Substitutions in a nanobody against ribosomal protein L19

The target is bacterial 50S ribosomal protein L19.

Target sequence: MSLKFTHKDIEFNIGETVKVQYKIKEKDKERLQAFDGIIMAITGRGDNLTFLVVKKATDGISVERIFPVNSPWIDSIKKIRSPKHKVRRSKLYFLRKERARSL

Starting nanobody, numbered sequentially along the chain: QVKLQESGGGLVQPGESLTLSCAVSVRISNIVKNGWYRQAPGKQREMVASIYINGFIFYLDSVKGRFTVSRDNTKNTVKLQMNSLKPEDTAIYYCNARMLEYGKTKDYWGQGTQVTVSS

The predicted pose of the binder on its target:
């Protein structure tokens, strides 16, 4: 599992909060839709990298979206917030209930 | 293959506590989330708690403050501490592990453990 990816020459890391603007088709037009969340995982390699973005839903449970890094349907990815510490793939931090509040 | 085994379910009175435990048979580096789901008769399975590989935790609002999910990487186990149990918490509880690989998710499930809260 990877710790970072590059999109349009900008590096994105696990734990960063991002806004993903992506295209959706409607019957007679395209429009942009945003998904704001935390990069929780990056998998694959080379041209097949994908990333998982997770946000909190209104009932408190997570909502997930999966994006291929090189998808032509991604219009832009913008950083909102970076984590204080680098996330290491081989070590999981046990986080108690307090961590869910940082979304 | 990831195999999951739940334990710790049972019959309890309202206000009592239970600890569910889930043994994960292998350490797989591409597991991105562990979760606890529940299903009451006639209802759809719902997520109750999840813990992501980077340590972020999410709870269903109706259990927040009462339930605590944790993961022990040394013992390769996932636990759900359930305090202040209510009759509404009666369900079969399932342990879940989610893998993410090449833009595809694969979920692994335990067989479930019954939790019954009666008056």
């Amino acid at each position: 599992m990877s710790l970072k990816f590059t999109h349009k020459d900008i590096e994105f890391n696990i734990g960063e909060t991002v806004k993903v603007q992506y295209k959706i088709k409607e019957k007679d037009k395209e429009r942009l839709q945003a998904f704001d969340g935390i990069i929780m995982a990056i998998t694959g390699r080379g041209d097949n990298l994908t990333f998982l973005v997770v946000k909190k839903a209104t009932d408190g449970i997570s909502v997930e979206r999966i994006f291929p890094v090189n998808s032509p349907w991604i219009d832009s990815i913008k950083k909102i917030r970076s984590p204080k510490h680098k996330v290491r793939r081989s070590k999981l931090y046990f986080l108690r209930k307090e961590r869910a509040r940082s979304l | 293959q990831v195999k999951l085994q739940e334990s710790g379910g049972g019959l309890v009175q309202p206000g009592e506590s239970l600890t569910l435990s889930c043994a994960v048979s292998v350490r797989i580096s591409n597991i991105v989330k562990n979760g606890w789901y529940r299903q009451a008769p006639g209802k759809q399975r719902e997520m109750v708690a999840s813990i992501y590989i980077n340590g972020f935790i999410f709870y269903l609002d109706s259990v927040k403050g009462r339930f605590t999910v944790s993961r022990d990487n040394t013992k390769n186990t996932v636990k759900l501490q359930m305090n202040s149990l209510k009759p509404e918490d009666t369900a079969i509880y399932y342990c879940n592990a989610r893998m993410l690989e090449y833009g595809k998710t694969k979920d692994y499930w335990g067989q479930g453990t019954q939790v019954t809260v009666s008056s």

Every structure and outcome here reflects a computer model's view of the interface, not a laboratory measurement.

In which direction does L100R push binding? Prediction: sharply downward. In the nanobody's CDR3, L100 rests against target T43 and I66. The mutant has no reliable pose, probably because a long, charged side chain suits this largely nonpolar patch poorly.

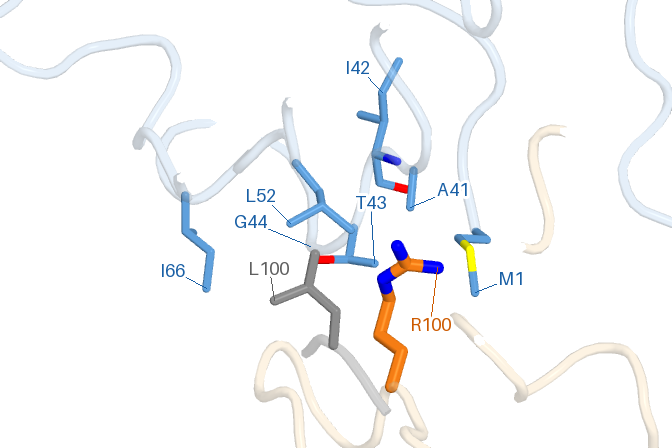
L100R overlaid on the parent pose near target T43 and I66, with the old side chain gray, the new one orange and target residues blue. Only one of the repeated predictions is pictured each time, with dashes for its possible hydrogen bonds; a bond that most other predictions lack is treated as absent in the text.

Is Y52K harmful or helpful? Prediction: very harmful, apparently. Y52, in CDR2, packs against target M40, V54, S62 and E64 and hydrogen bonds to the last two. Lysine might pair with E64, but presumably cannot replace the ring, and no dependable complex emerges.

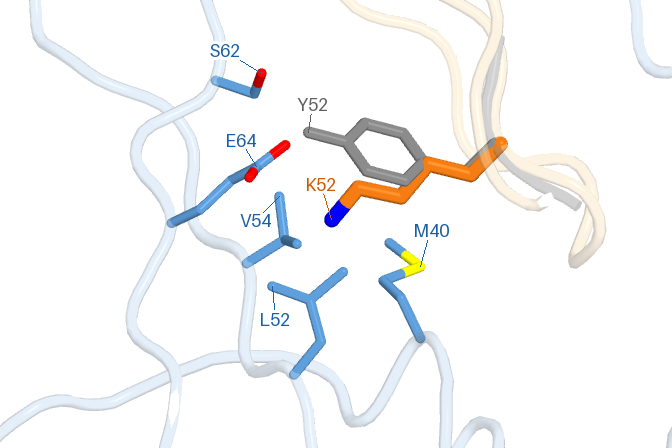
Y52K overlaid on the parent pose near target M40, V54, S62 and E64.

What impact does I31T have on binding strength? Prediction: it decreases greatly. I31, in CDR1, only grazes target M1, yet the mutant cannot be placed with confidence. The contacts do not explain this.

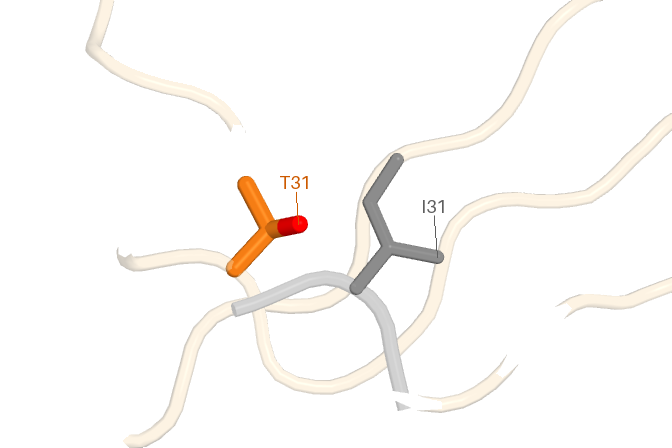
I31T, with no target residue close enough to draw.

Is binding lost with F58Y? Prediction: yes, it declines steeply. F58, in CDR2, lies against target M40, V54, K56, S62 and L103. One added hydroxyl leaves the pose uncertain, perhaps because this site has neither room nor a partner for it.

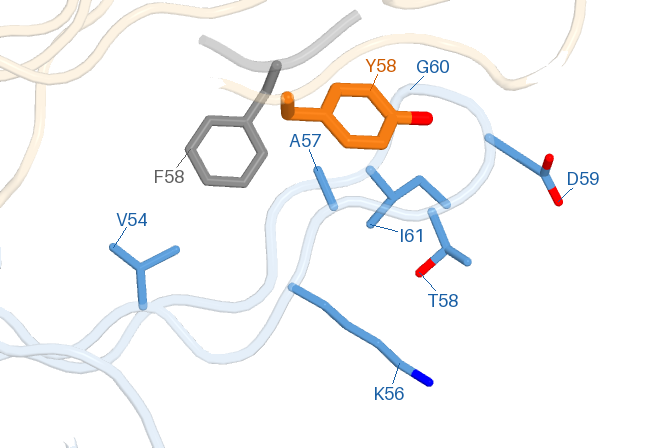
F58Y near target V54, K56 and I61.

Which way does Y59M move binding? Prediction: upward. Either side chain at this CDR2 position merely brushes target D59, G60 and I61, so the contacts offer no reason. This mutant becomes the parent sequence.

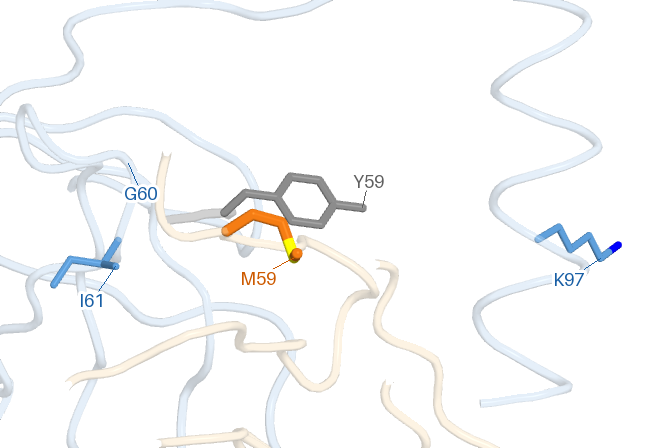
Y59M near target G60 and I61.

Does S29V+G103S help or harm? Prediction: it harms considerably. In CDR1, S29 skims target M1, whereas V29 finds no lasting contact. In CDR3, the backbone of G103 hydrogen bonds to target T50, whereas S103 only brushes T50 and I66. The lost bond may matter, but neither substitution can be blamed separately.

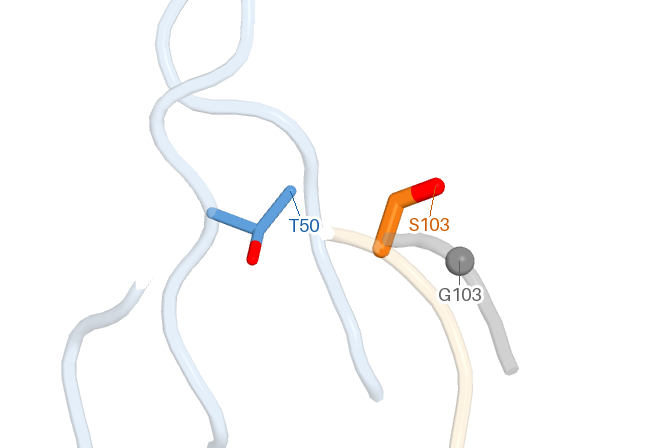
G103S beside target T50, with the parent overlaid on the mutant's pose.

How does N54F affect binding strength? Prediction: it increases. N54, in CDR2, hardly reaches target I14, I39 and M40. F54 settles among target M1, L3, I14, V87 and L92 and makes a backbone hydrogen bond to R101. The ring likely fills a hydrophobic pocket that the small, polar asparagine leaves empty. N54F joins Y59M in the parent sequence.

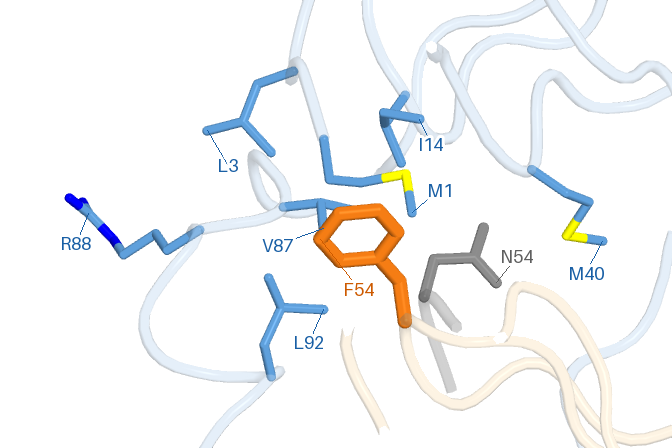
N54F among target M1, L3, I14, V87 and L92, with the parent overlaid on the mutant's pose.

Does F56E+F58L cost any binding? Prediction: yes, a great deal. In the parent sequence, both CDR2 rings touch target M40, with F56 also meeting R101 and F58 meeting V54, K56, I61, S62 and L103. The mutant has no convincing pose. Lost aromatic packing is a plausible cause, though this pair cannot show which ring matters more.

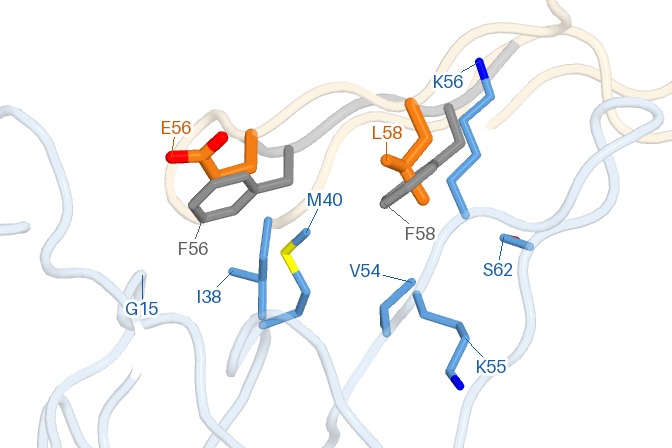
F56E+F58L near target I38, M40, V54 and K56.

In which direction does G103Y push binding? Prediction: nowhere; it stays about level. G103 now only skims target T50 and I66. Y103 reaches target P68, but nanobody I53 loses its packing on target M1, as does nanobody R98 on target E64. Gain and losses may cancel, and the parent sequence stands.

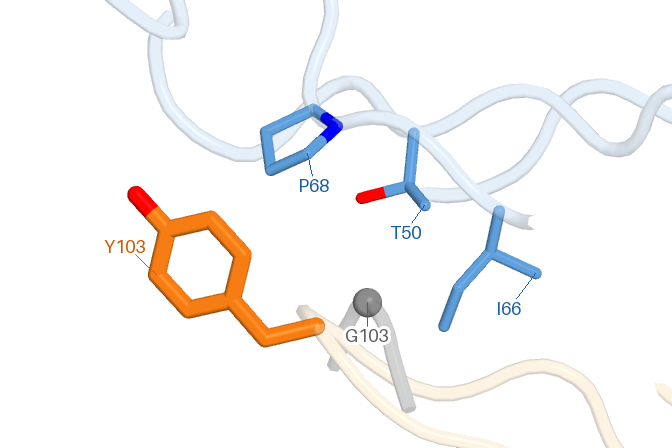
G103Y near target T50, I66 and P68.

Is I53V+M59Y harmful or helpful? Prediction: helpful, apparently. In CDR2, I53 contacts target M1 and L92, while the shorter V53 contacts M1 and F94. Position 59 regains its original tyrosine and still just grazes target D59, G60 and I61. Valine may fit better beside F54, but the two effects are not separated. Both substitutions enter the parent sequence.

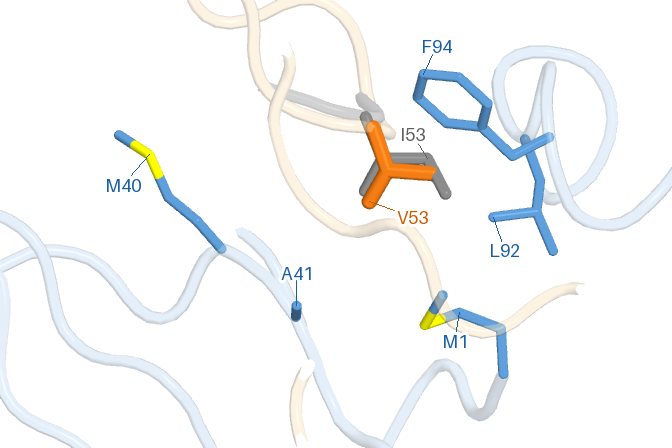
I53V near target M1, L92 and F94.

What does K33L+N34W do to binding strength? Prediction: it falls sharply. In CDR1, K33 forms a salt bridge with target E64, and N34 touches target F94. The mutant yields no trustworthy pose. Leucine cannot pair with a charge and tryptophan may be too bulky, so either could be responsible.

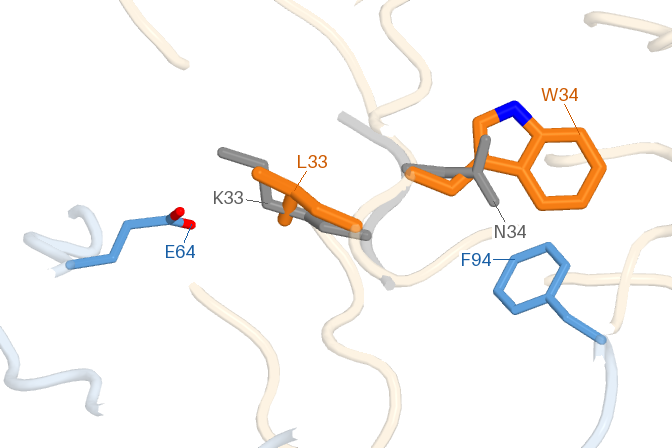
K33L+N34W overlaid on the parent pose near target E64 and F94.

Is binding lost with V32Y+L100I? Prediction: yes, it declines markedly. V32, in CDR1, nestles against target M1, A41 and L52. Y32 keeps only L52 of these, while reaching and hydrogen bonding to E64. I100 retains leucine's partners, target T43 and I66. The pose shifts: nanobody I57 and F58 gain target A100 and L103 respectively, and nanobody Y102 leaves target N48. Crowding by tyrosine is plausible, but neither substitution is tested alone.

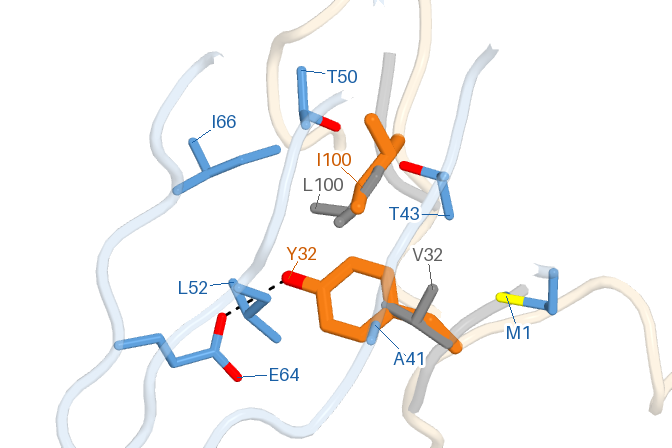
V32Y+L100I near target A41, T43, L52, E64 and I66.

Where does F56E on its own send binding? Prediction: far downward. F56 covers target I38 and M40, while E56 keeps only M40. Nanobody F54 trades target M1 for M40, and framework L60 loses its packing on target D59. A carboxylate probably sits badly on this greasy surface, which could also account for the earlier result with F56E+F58L.

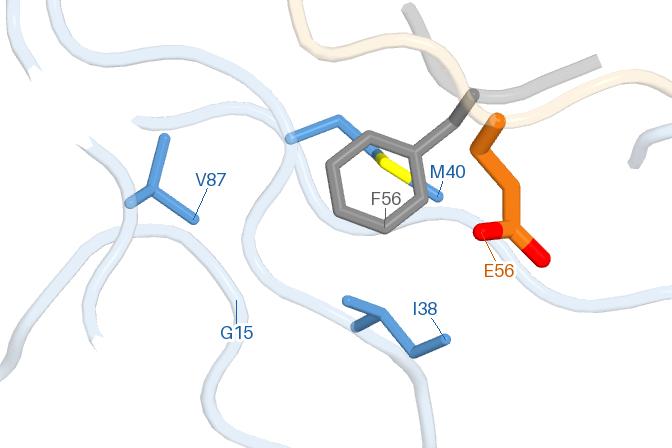
F56E near target I38 and M40.

Does R98P help or harm? Prediction: it harms badly. R98, in CDR3, forms a salt bridge with target E64, whereas P98 holds no consistent contact. The pose moves, separating nanobody V32, F54 and L100 from target L52, M1 and T43 respectively, although nanobody F56 gains target L103. Proline restricts the backbone and may distort the base of the loop.

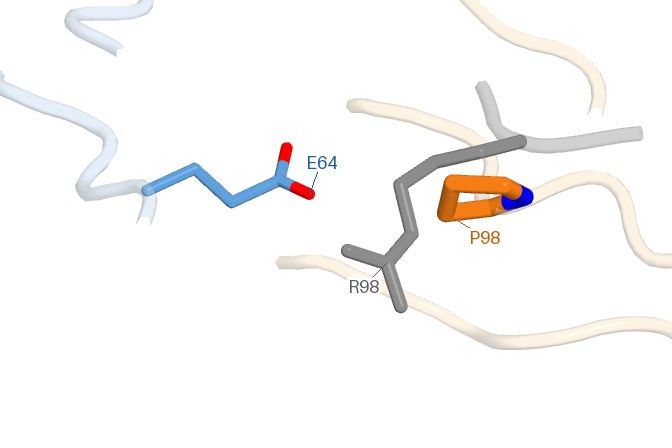
R98P near target E64.

How does Y52M change binding strength? Prediction: it decreases greatly. Y52 now spans target M40, L52, V54, S62 and E64, still hydrogen bonding to the last two. With methionine, no credible pose is found. Taken with Y52K, this suggests that neither charge nor hydrophobicity alone replaces a ring bearing a hydroxyl.

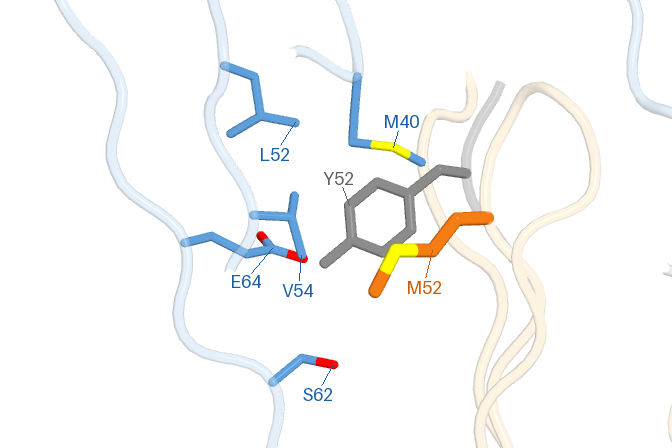
Y52M near target M40, L52, V54, S62 and E64.

Is binding lost with R98Y? Prediction: no, it is roughly preserved. Y98 packs against target E64 in place of the salt bridge. The pose shifts, with nanobody F58 gaining target L103 and nanobody V32 losing target L52. The charge thus seems dispensable, and proline's penalty more likely comes from backbone strain or losing contact altogether. The parent sequence is unchanged.

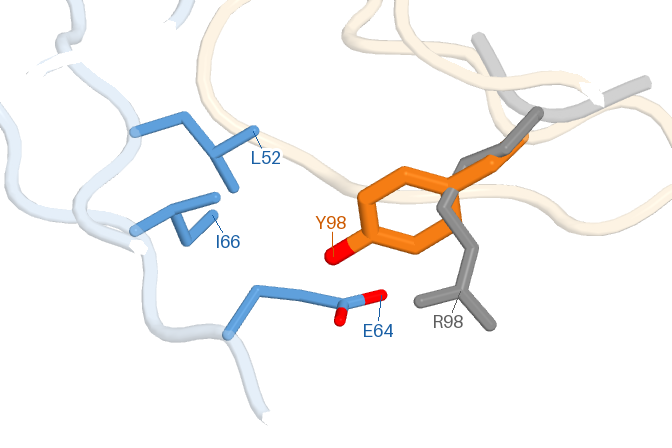
R98Y near target L52, E64 and I66.

The best design carries I53V+N54F, with position 59 back to tyrosine. It has a confidently modelled interface and is predicted to bind far better than the starting nanobody.

Final sequence: QVKLQESGGGLVQPGESLTLSCAVSVRISNIVKNGWYRQAPGKQREMVASIYVFGFIFYLDSVKGRFTVSRDNTKNTVKLQMNSLKPEDTAIYYCNARMLEYGKTKDYWGQGTQVTVSS

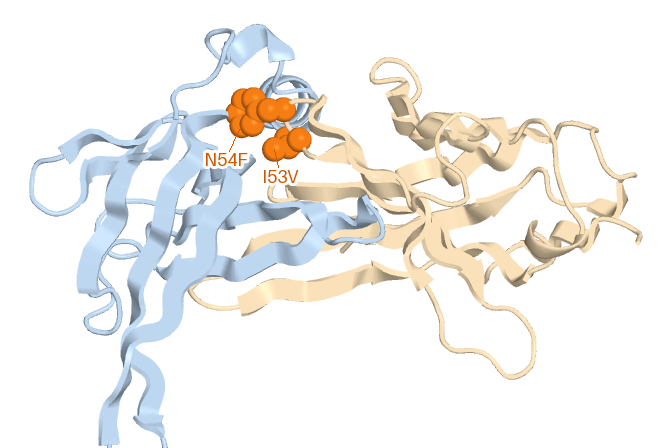
The final complex, with the target pale blue, the nanobody pale orange and side chains that differ from the start as orange spheres.

What, then, does this target want? The predictions favor an aromatic CDR2: F54 in the hydrophobic pocket of target M1, L3, I14, V87 and L92; F56 over target I38 and M40; F58 against target M40, V54 and K56; and Y52 both packing and hydrogen bonding at target S62 and E64. Around these rings, the best model places compact aliphatic side chains, with V32 at target A41 and L52, V53 at target M1 and F94, and L100 at target T43 and I66. Nanobody K33 and R98 pair with target E64, though position 98 tolerates tyrosine, as does position 103.

The predictions argue against charge on the nonpolar patches met by nanobody positions 56 and 100, losing the ring at 52, adding a hydroxyl at 58, threonine at 31 and proline at 98. Bulky residues at 32 and 34 are suspect, but appear only alongside other substitutions.